Substitutions in an antibody Fv against a DUF1801 protein

The target is a DUF1801 domain-containing protein from Flavobacteriaceae.

Target sequence: MNKIKEVDEYIKKAPTQQSETLEKLRNLILETVPKSEELFKWGQPVYATEKNYVYLKSTKNHVNLGFFNFDKITDTNNLLEGTGKSMRHIKISNIDNFDINTLKEMIKQSSKF

Starting Fv, with heavy (H:) and light (L:) chains each numbered sequentially: VH: QVQLVQSGSELKKPGASVKVSCKASGYTFTDYFINWVRQAPGQGLEWMGWINTDTGEPTYAQGFTGRFVFSLDTSVSTAYLQISSLKAEDTAVYYCARSPLMTEDRDKYYYKMDVWGQGTTVTVSS VL: DIQMTQSPSTLSASVGDRVTITCRASQSILDDLAWYQQKPGKAPKLLIYKASNLESGVPSRFSGSGSGTEFTLTISSLQPDDFATYYCQQDHNYPITFGQGTKLEIK

Predicted complex (target, then binder):
Amino acid sequence: MNKIKEVDEYIKKAPTQQSETLEKLRNLILETVPKSEELFKWGQPVYATEKNYVYLKSTKNHVNLGFFNFDKITDTNNLLEGTGKSMRHIKISNIDNFDINTLKEMIKQSSKF
Amino acid sequence: QVQLVQSGSELKKPGASVKVSCKASGYTFTDYFINWVRQAPGQGLEWMGWINTDTGEPTYAQGFTGRFVFSLDTSVSTAYLQISSLKAEDTAVYYCARSPLMTEDRDKYYYKMDVWGQGTTVTVSS
Amino acid sequence: DIQMTQSPSTLSASVGDRVTITCRASQSILDDLAWYQQKPGKAPKLLIYKASNLESGVPSRFSGSGSGTEFTLTISSLQPDDFATYYCQQDHNYPITFGQGTKLEIK
Repeated sequence: MNKIKEVDEYIKKAPTQQSETLEKLRNLILETVPKSEELFKWGQPVYATEKNYVYLKSTKNHVNLGFFNFDKITDTNNLLEGTGKSMRHIKISNIDNFDINTLKEMIKQSSKF
Repeated sequence: QVQLVQSGSELKKPGASVKVSCKASGYTFTDYFINWVRQAPGQGLEWMGWINTDTGEPTYAQGFTGRFVFSLDTSVSTAYLQISSLKAEDTAVYYCARSPLMTEDRDKYYYKMDVWGQGTTVTVSS
Repeated sequence: DIQMTQSPSTLSASVGDRVTITCRASQSILDDLAWYQQKPGKAPKLLIYKASNLESGVPSRFSGSGSGTEFTLTISSLQPDDFATYYCQQDHNYPITFGQGTKLEIK
């Protein structure tokens, strides 16, 4: 219901390691914010409630968990990277290197605004 | 001046191929998707898909996943639409239009097709 | 796919009239809607993006409103130059889809 085929195909086309990370992050997002709408926008997965709040982007060597507005996020572990006015991301090469509860909290904070 | 200039109109027979070009000028080509939009005679606008000019990755709408191919030559800031095995129902005006790629250093990710090519009429008749 | 339905299909009005064209989405698209004007033999021209933002260079007599499933394009005082077909378009989700168009005829 929340999962769409365009995101399935995006994940399938990614290199194997990024594909696994994408699927884990996808599931984490939908578990953390069950009312999320999963969208395919600007050529990538985007998650929205009353507005877009996170996106996923596969790169050659990692996956970015992107946030549309970082000023709502408490980032005590300094995970956020980027120089945008409001957008930031976390570079994830191996999701097992991250505290999942930290990622969940950041996703939840992003979704409320 | 930001503009998209398309190649001239084409008259083709069924079974032939056509390649429509869309040359961009006045802006950074790789900052924008190129969308392709079809308009059959007397009909509305139909989105065919787009190509990511940064990665070269095309996305096709349903119904355009077969005989239609999007491609790029970034060295000349040009996008192409190739249609193979032409059918009479391919008779239409084909537009290219840019829309912004999402970037983190912009607070903007609004989709808008703000600049359009003039259109290329492809006529397929026996 | 998200279906966009415009009404009316054809509208006749006089110079100076206030004109409203509506667009309905088959599901909520938040405010992810644009309006385009197309004159015969010409490419579409962007008027409104994100439901209510007026594109640069577009006359202020054009305005857009709405969110969710119901959207309107309003021309506050119709001018002869406004004879055209108008399309709404959603970019909420793949695939991008247009309404079927509203032809505005000037009496």

Every structure here is computed, and every verdict on binding comes from a predicted score rather than a measurement.

The first variant changes L:histidine 92 to phenylalanine and L:asparagine 93 to aspartate, both in CDR-L3. In the starting design, which serves as the template, L:His92 hydrogen-bonds to target Glu37 and rests against Glu37 and Leu39, while L:Asn93 touches target Leu39 and bonds to the Phe40 backbone. The pair is far inferior by the score, and the Fv cannot be placed reliably. Lost hydrogen bonds or a new negative charge near Glu37 could be responsible.

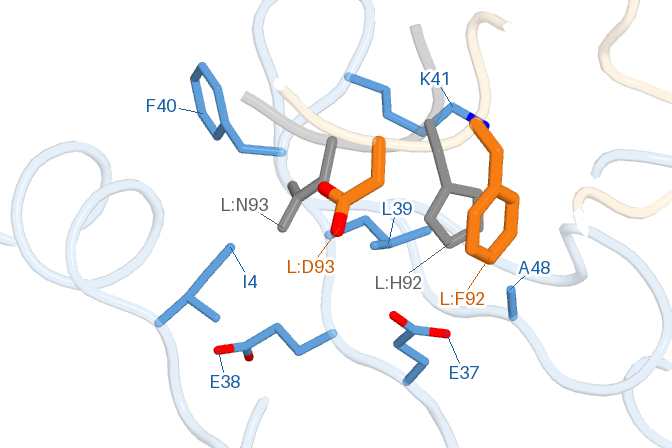
L:His92 to Phe and L:Asn93 to Asp near target Glu37, Leu39 and Phe40, with old side chains gray, new ones orange and target residues blue. These views use one predicted model apiece and draw its polar contacts as dashes; a bond that most other predictions lack is treated as absent in the text.

Next, L:histidine 92 goes to leucine alone, replacing the ring that meets target Glu37 and Leu39. This is computed to be strongly unfavorable. There is again no dependable pose to inspect, but leucine's side chain cannot hydrogen-bond to Glu37, which suggests that hydrophobic contact is not enough here.

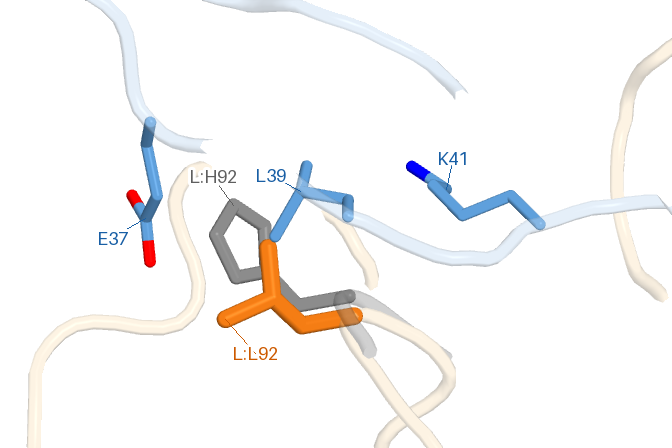
L:His92 to Leu beside target Glu37, Leu39 and Lys41.

Changing L:tyrosine 94 to arginine alters a residue that lies against target Glu6 and Phe40 and pairs backbone to backbone with Phe40. By the score, the variant is inferior. Arginine keeps the packing and forms a salt bridge with Glu6, but both it and L:Asn93 lose their bonds to the Phe40 backbone. The charge pair probably cannot repay the loosened hold on that target strand.

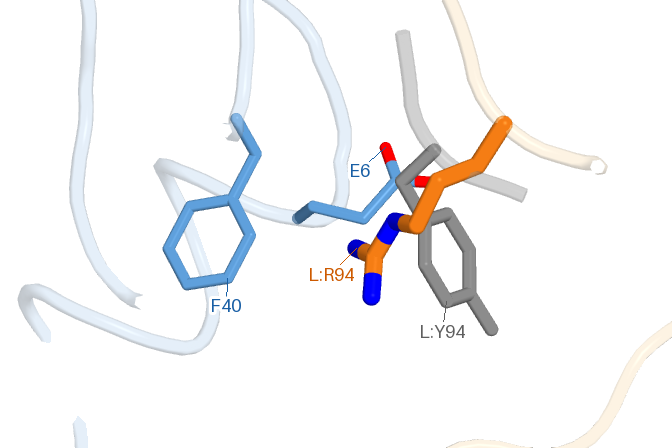
L:Tyr94 to Arg with target Glu6 and Phe40.

Another variant combines H:phenylalanine 33 to leucine, in CDR-H1, with L:histidine 92 to phenylalanine. H:Phe33 leans on target Trp42, and L:His92 bonds to target Glu37. The result is far inferior by the score. H:Leu33 only grazes target Trp42 and Gly43, while L:Phe92 contacts Glu37 and Leu39 without the hydrogen bond. Either loss could matter, and a little new heavy-chain packing elsewhere does not compensate.

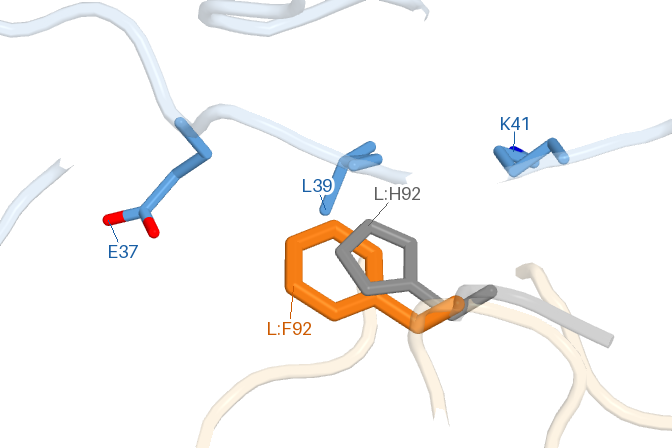
L:His92 to Phe among target Glu37, Leu39 and Lys41.

L:histidine 92 to glutamine offers a different polar side chain to target Glu37 and Leu39. It is computed to be highly unfavorable, and no trustworthy arrangement of the complex emerges. Glutamine can donate hydrogen bonds, so that ability alone seems insufficient. The shape of the histidine ring may count too.

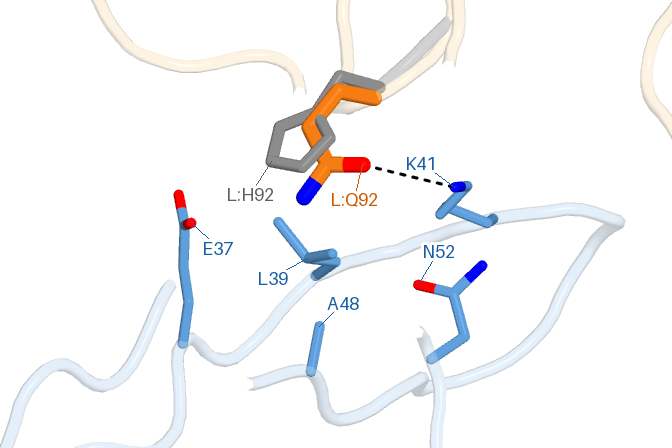
L:His92 to Gln near target Glu37, Leu39, Lys41 and Asn52.

In CDR-H2, H:glutamate 57 to arginine reverses the charge of a residue salt-bridged to target Lys13. The score rates this as inferior to the template. Arginine still touches Lys13, but the bridge is gone, and putting like charges together is the likely cost.

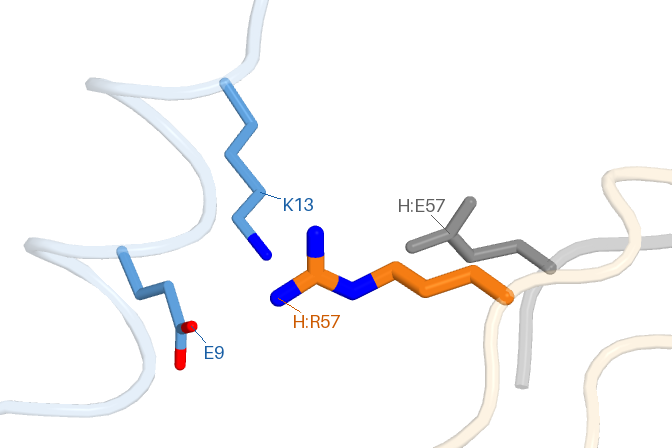
H:Glu57 to Arg with target Glu9 and Lys13.

The next variant pairs H:threonine 103 to serine, in CDR-H3, with L:leucine 30 to arginine, in CDR-L1. H:Thr103 hardly reaches target Met87, and L:Leu30 sits against target Glu50. This variant is superior by the score and becomes the template, carrying both substitutions forward.

L:Arg30 forms a salt bridge with target Glu37 and hydrogen-bonds to target Asn52 and the Thr49 backbone. The backbones of L:Asp91 and L:His92 also gain bonds to target Lys41, while H:Ser103 stays marginal. A long, positive side chain plausibly suits this acidic patch better than leucine, although neither substitution is tested alone.

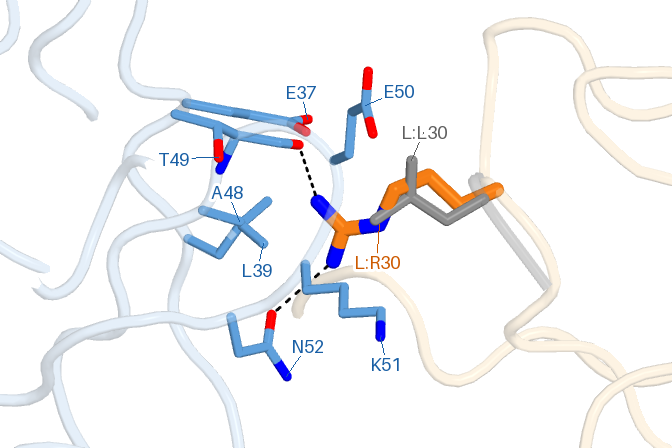
L:Leu30 to Arg among target Glu37, Thr49, Glu50 and Asn52.

On the new template, H:glutamate 104 to asparagine and H:aspartate 107 to glutamine neutralize two CDR-H3 acids. H:Glu104 hydrogen-bonds to target Tyr55 and His89 and lies along Met87, Arg88 and His89, while H:Asp107 touches target Lys85. The score is essentially unchanged, so the template stays. Neither new residue keeps a steady contact, but H:Asp105 now meets target Gly84 and Lys85 and bonds to the Lys85 backbone. The loop may be compensating through this neighbor.

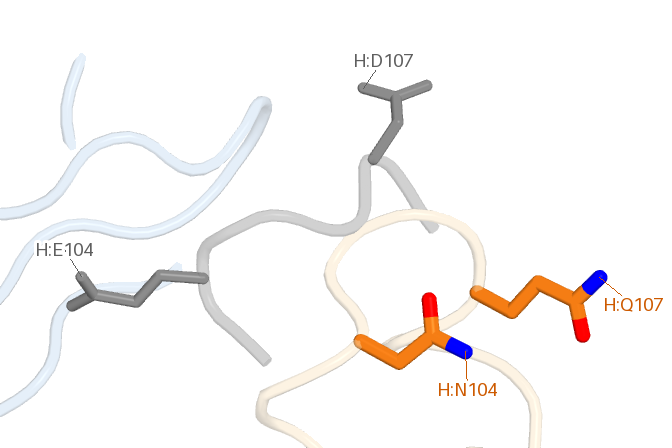
H:Glu104 to Asn and H:Asp107 to Gln, with the old binder laid onto the new pose and no target residue close enough to draw.

H:methionine 102 to phenylalanine comes together with L:asparagine 93 to histidine. H:Met102, in CDR-H3, nestles among target Trp42, Gln44, Tyr55, Phe68 and Met87, and L:Asn93 bonds to the target Phe40 backbone. The combination is computed to be unfavorable. H:Phe102 keeps the same neighbors, but L:His93 merely brushes target Leu39, L:Tyr94 lets go of Phe40, and L:His92 loses its bond to target Lys41. The visible losses lie in CDR-L3, though a cost from phenylalanine cannot be excluded.

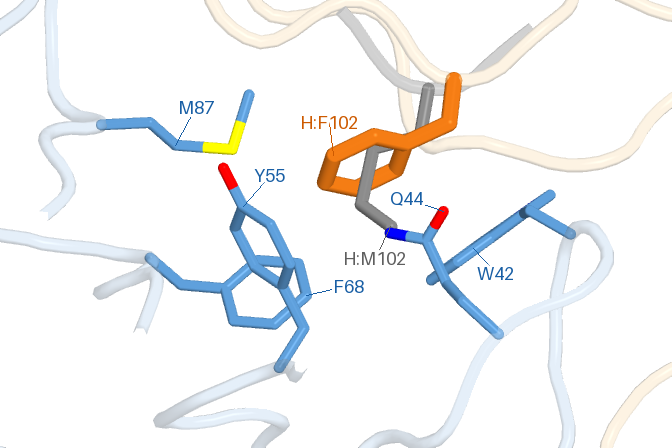
H:Met102 to Phe amid target Trp42, Gln44, Tyr55, Phe68 and Met87.

L:histidine 92 to tyrosine with L:asparagine 93 to histidine changes the side chains that bond to target Glu37 and the Phe40 backbone, respectively. By the score, this is far inferior. Tyrosine preserves the bonds to target Glu37 and Lys41, but L:His93 leaves Phe40 for target Ile4, and neither residue now rests on Leu39. Keeping the Glu37 bond apparently cannot offset the poorer fit along the strand.

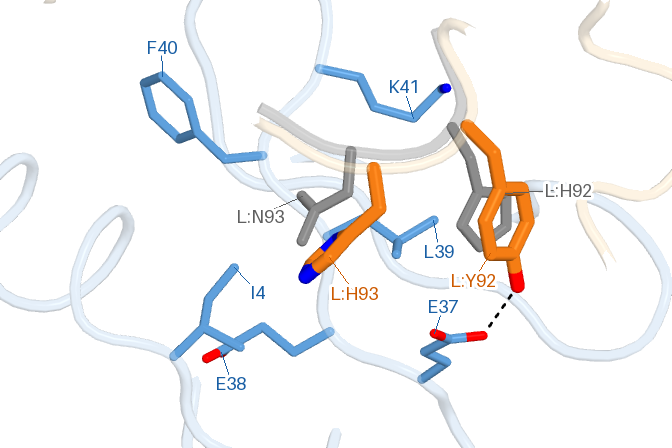
L:His92 to Tyr and L:Asn93 to His near target Ile4, Glu37, Leu39 and Phe40.

A single substitution, L:asparagine 93 to phenylalanine, replaces the amide that touches target Leu39 and bonds to the Phe40 backbone. It is computed to be unfavorable. The ring makes only a glancing contact with target Glu37, and the backbone bonds from L:Asp91 and L:His92 to Lys41 and from L:Tyr94 to Phe40 disappear. This suggests that the small asparagine helps align the whole loop.

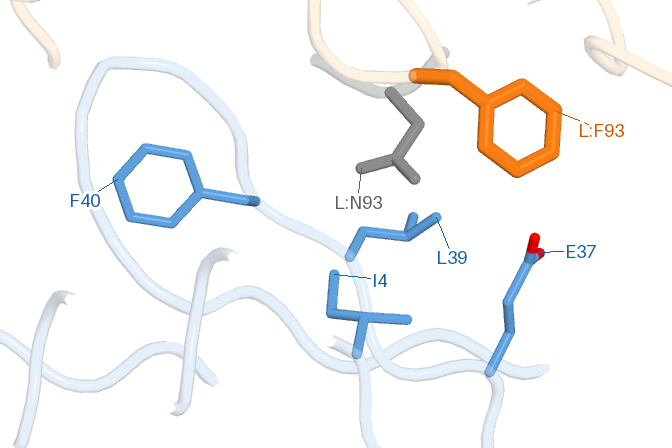
L:Asn93 to Phe with target Ile4, Glu37, Leu39 and Phe40.

H:methionine 102 to leucine puts a branched side chain where methionine meets target Trp42, Gln44, Tyr55, Phe68 and Met87. The variant is superior by the score and takes over as the template. Leucine drops the contact with polar Gln44 and retains the others. A shorter, less flexible hydrophobe may settle more easily into this largely aromatic site, but the contacts alone do not explain the gain.

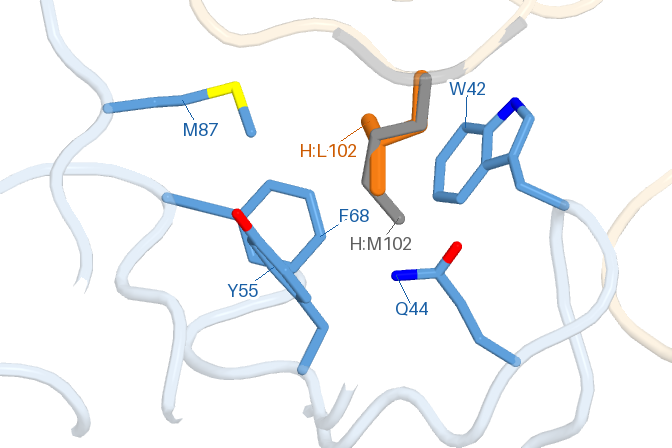
H:Met102 to Leu amid target Trp42, Gln44, Tyr55, Phe68 and Met87.

With H:phenylalanine 33 to threonine, a small polar residue replaces the ring lying against target Trp42. The change is computed to be strongly unfavorable. Threonine has no lasting target contact, although H:Trp50 picks up target Gly43. Position 33 probably needs a large side chain to reach Trp42, consistent with leucine's marginal contact earlier.

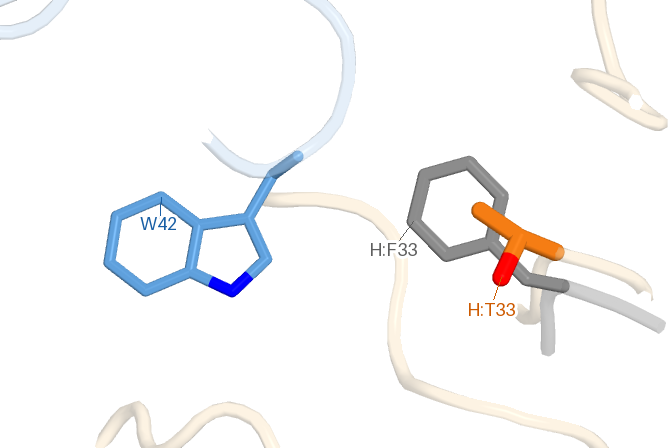
H:Phe33 to Thr beside target Trp42.

The following variant joins H:glutamate 104 to valine with L:histidine 92 to tyrosine. H:Glu104 contacts target Met87, Arg88 and His89 and bonds to His89, while L:His92 engages target Glu37 and Leu39. Together they are inferior by the score. Valine loses the His89 bond but keeps the packing, adds target Gly82 and bonds backbone to backbone with Gly84. Tyrosine retains histidine's contacts and adds a backbone bond to target Lys41. These contacts do not clearly account for the decline, and neither substitution can be singled out.

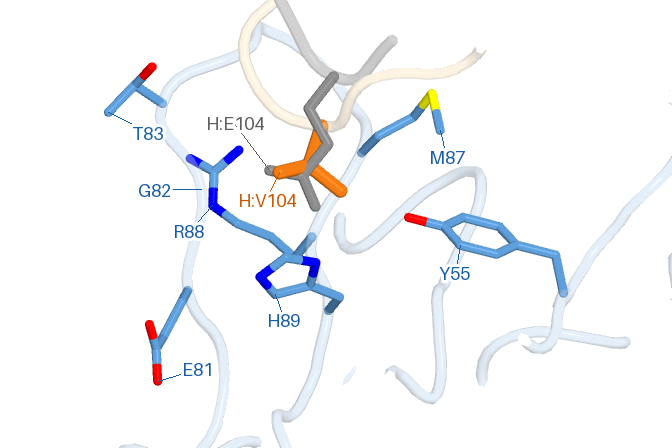
H:Glu104 to Val near target Gly82, Met87, Arg88 and His89.

H:aspartate 107 to glutamate lengthens the acid resting on target Lys85. This is computed to be about neutral, and the template keeps aspartate. Glutamate makes the same contact, so the site appears to have room for either length.

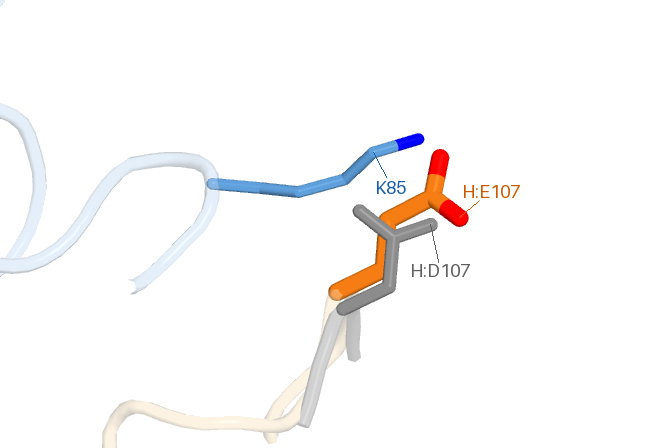
H:Asp107 to Glu beside target Lys85.

Next come L:aspartate 32 to lysine, in CDR-L1, and L:asparagine 93 to methionine. L:Asp32 forms a salt bridge with target Lys41, and L:Asn93 holds the target Phe40 backbone. The variant is far inferior by the score, and its placement on the target is uncertain. Lysine would be expected to repel Lys41, and methionine cannot reproduce the amide's hydrogen bond, so both may contribute.

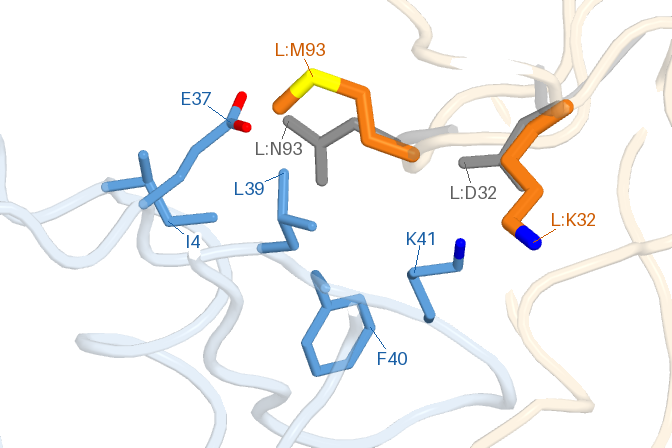
L:Asp32 to Lys and L:Asn93 to Met, laid onto the template's pose near target Leu39, Phe40 and Lys41.

L:histidine 92 to arginine places a positive charge where histidine bonds to target Glu37 and touches Leu39. The substitution is computed to be very unfavorable. Arginine does form a salt bridge with Glu37 and still meets Leu39, but L:Tyr94 loses its backbone bond to target Phe40. The longer side chain may shift the loop, or compete with L:Arg30 for the same glutamate.

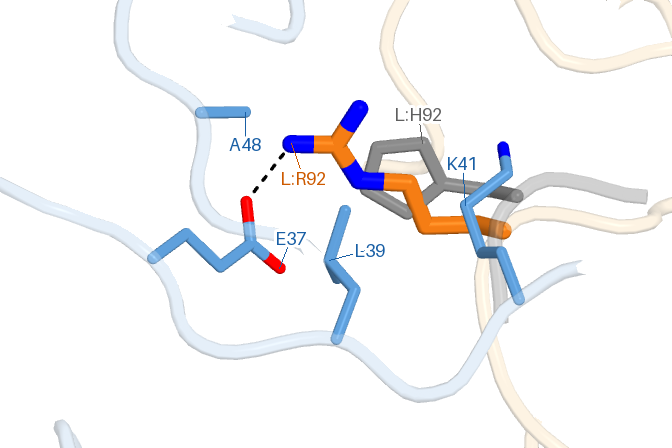
L:His92 to Arg with target Glu37, Leu39, Lys41 and Ala48.

The best design overall carries H:methionine 102 to leucine, H:threonine 103 to serine and L:leucine 30 to arginine. It is far superior to the start by the score, and its interface is predicted with confidence.

Final sequence: VH: QVQLVQSGSELKKPGASVKVSCKASGYTFTDYFINWVRQAPGQGLEWMGWINTDTGEPTYAQGFTGRFVFSLDTSVSTAYLQISSLKAEDTAVYYCARSPLLSEDRDKYYYKMDVWGQGTTVTVSS VL: DIQMTQSPSTLSASVGDRVTITCRASQSIRDDLAWYQQKPGKAPKLLIYKASNLESGVPSRFSGSGSGTEFTLTISSLQPDDFATYYCQQDHNYPITFGQGTKLEIK

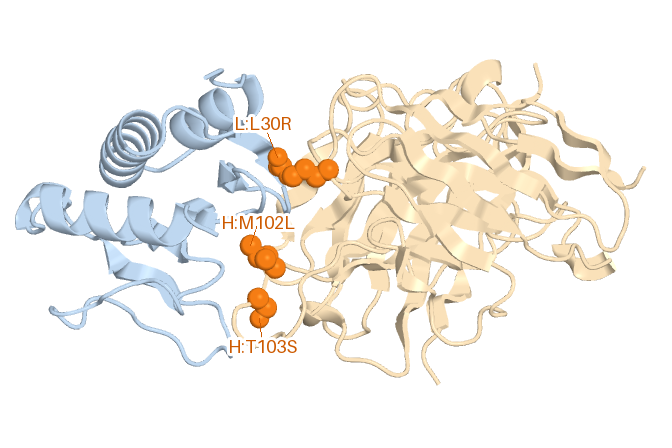
The whole final complex, with the target pale blue, the binder pale orange and side chains that differ from the start as orange spheres.

Against this target, the predictions favor a CDR-L3 fitted closely to the strand from target Glu37 to Lys41. That means histidine at L:92 for Glu37 and Leu39, a small amide at L:93 for the Phe40 backbone, and tyrosine at L:94 against Glu6 and Phe40. Every variant altering these positions is inferior by the score, even when it gains a salt bridge. Nearby, the predictions favor complementary charges: L:Asp32 for target Lys41, and L:Arg30, which arrived together with H:Ser103, for the acidic patch at target Glu37 and Glu50.

On the heavy chain, they favor aromatic rings around target Trp42, supplied by H:Phe33 and the unvaried H:Trp50, and a compact hydrophobe, leucine, at H:102 among target Trp42, Tyr55, Phe68 and Met87. H:107 looks tolerant of similar polar residues, and H:104 may be too. The things to avoid are shrinking H:33, facing a target lysine with a positive charge, and trading the hydrogen bonds to the target Phe40 backbone for a new side-chain contact.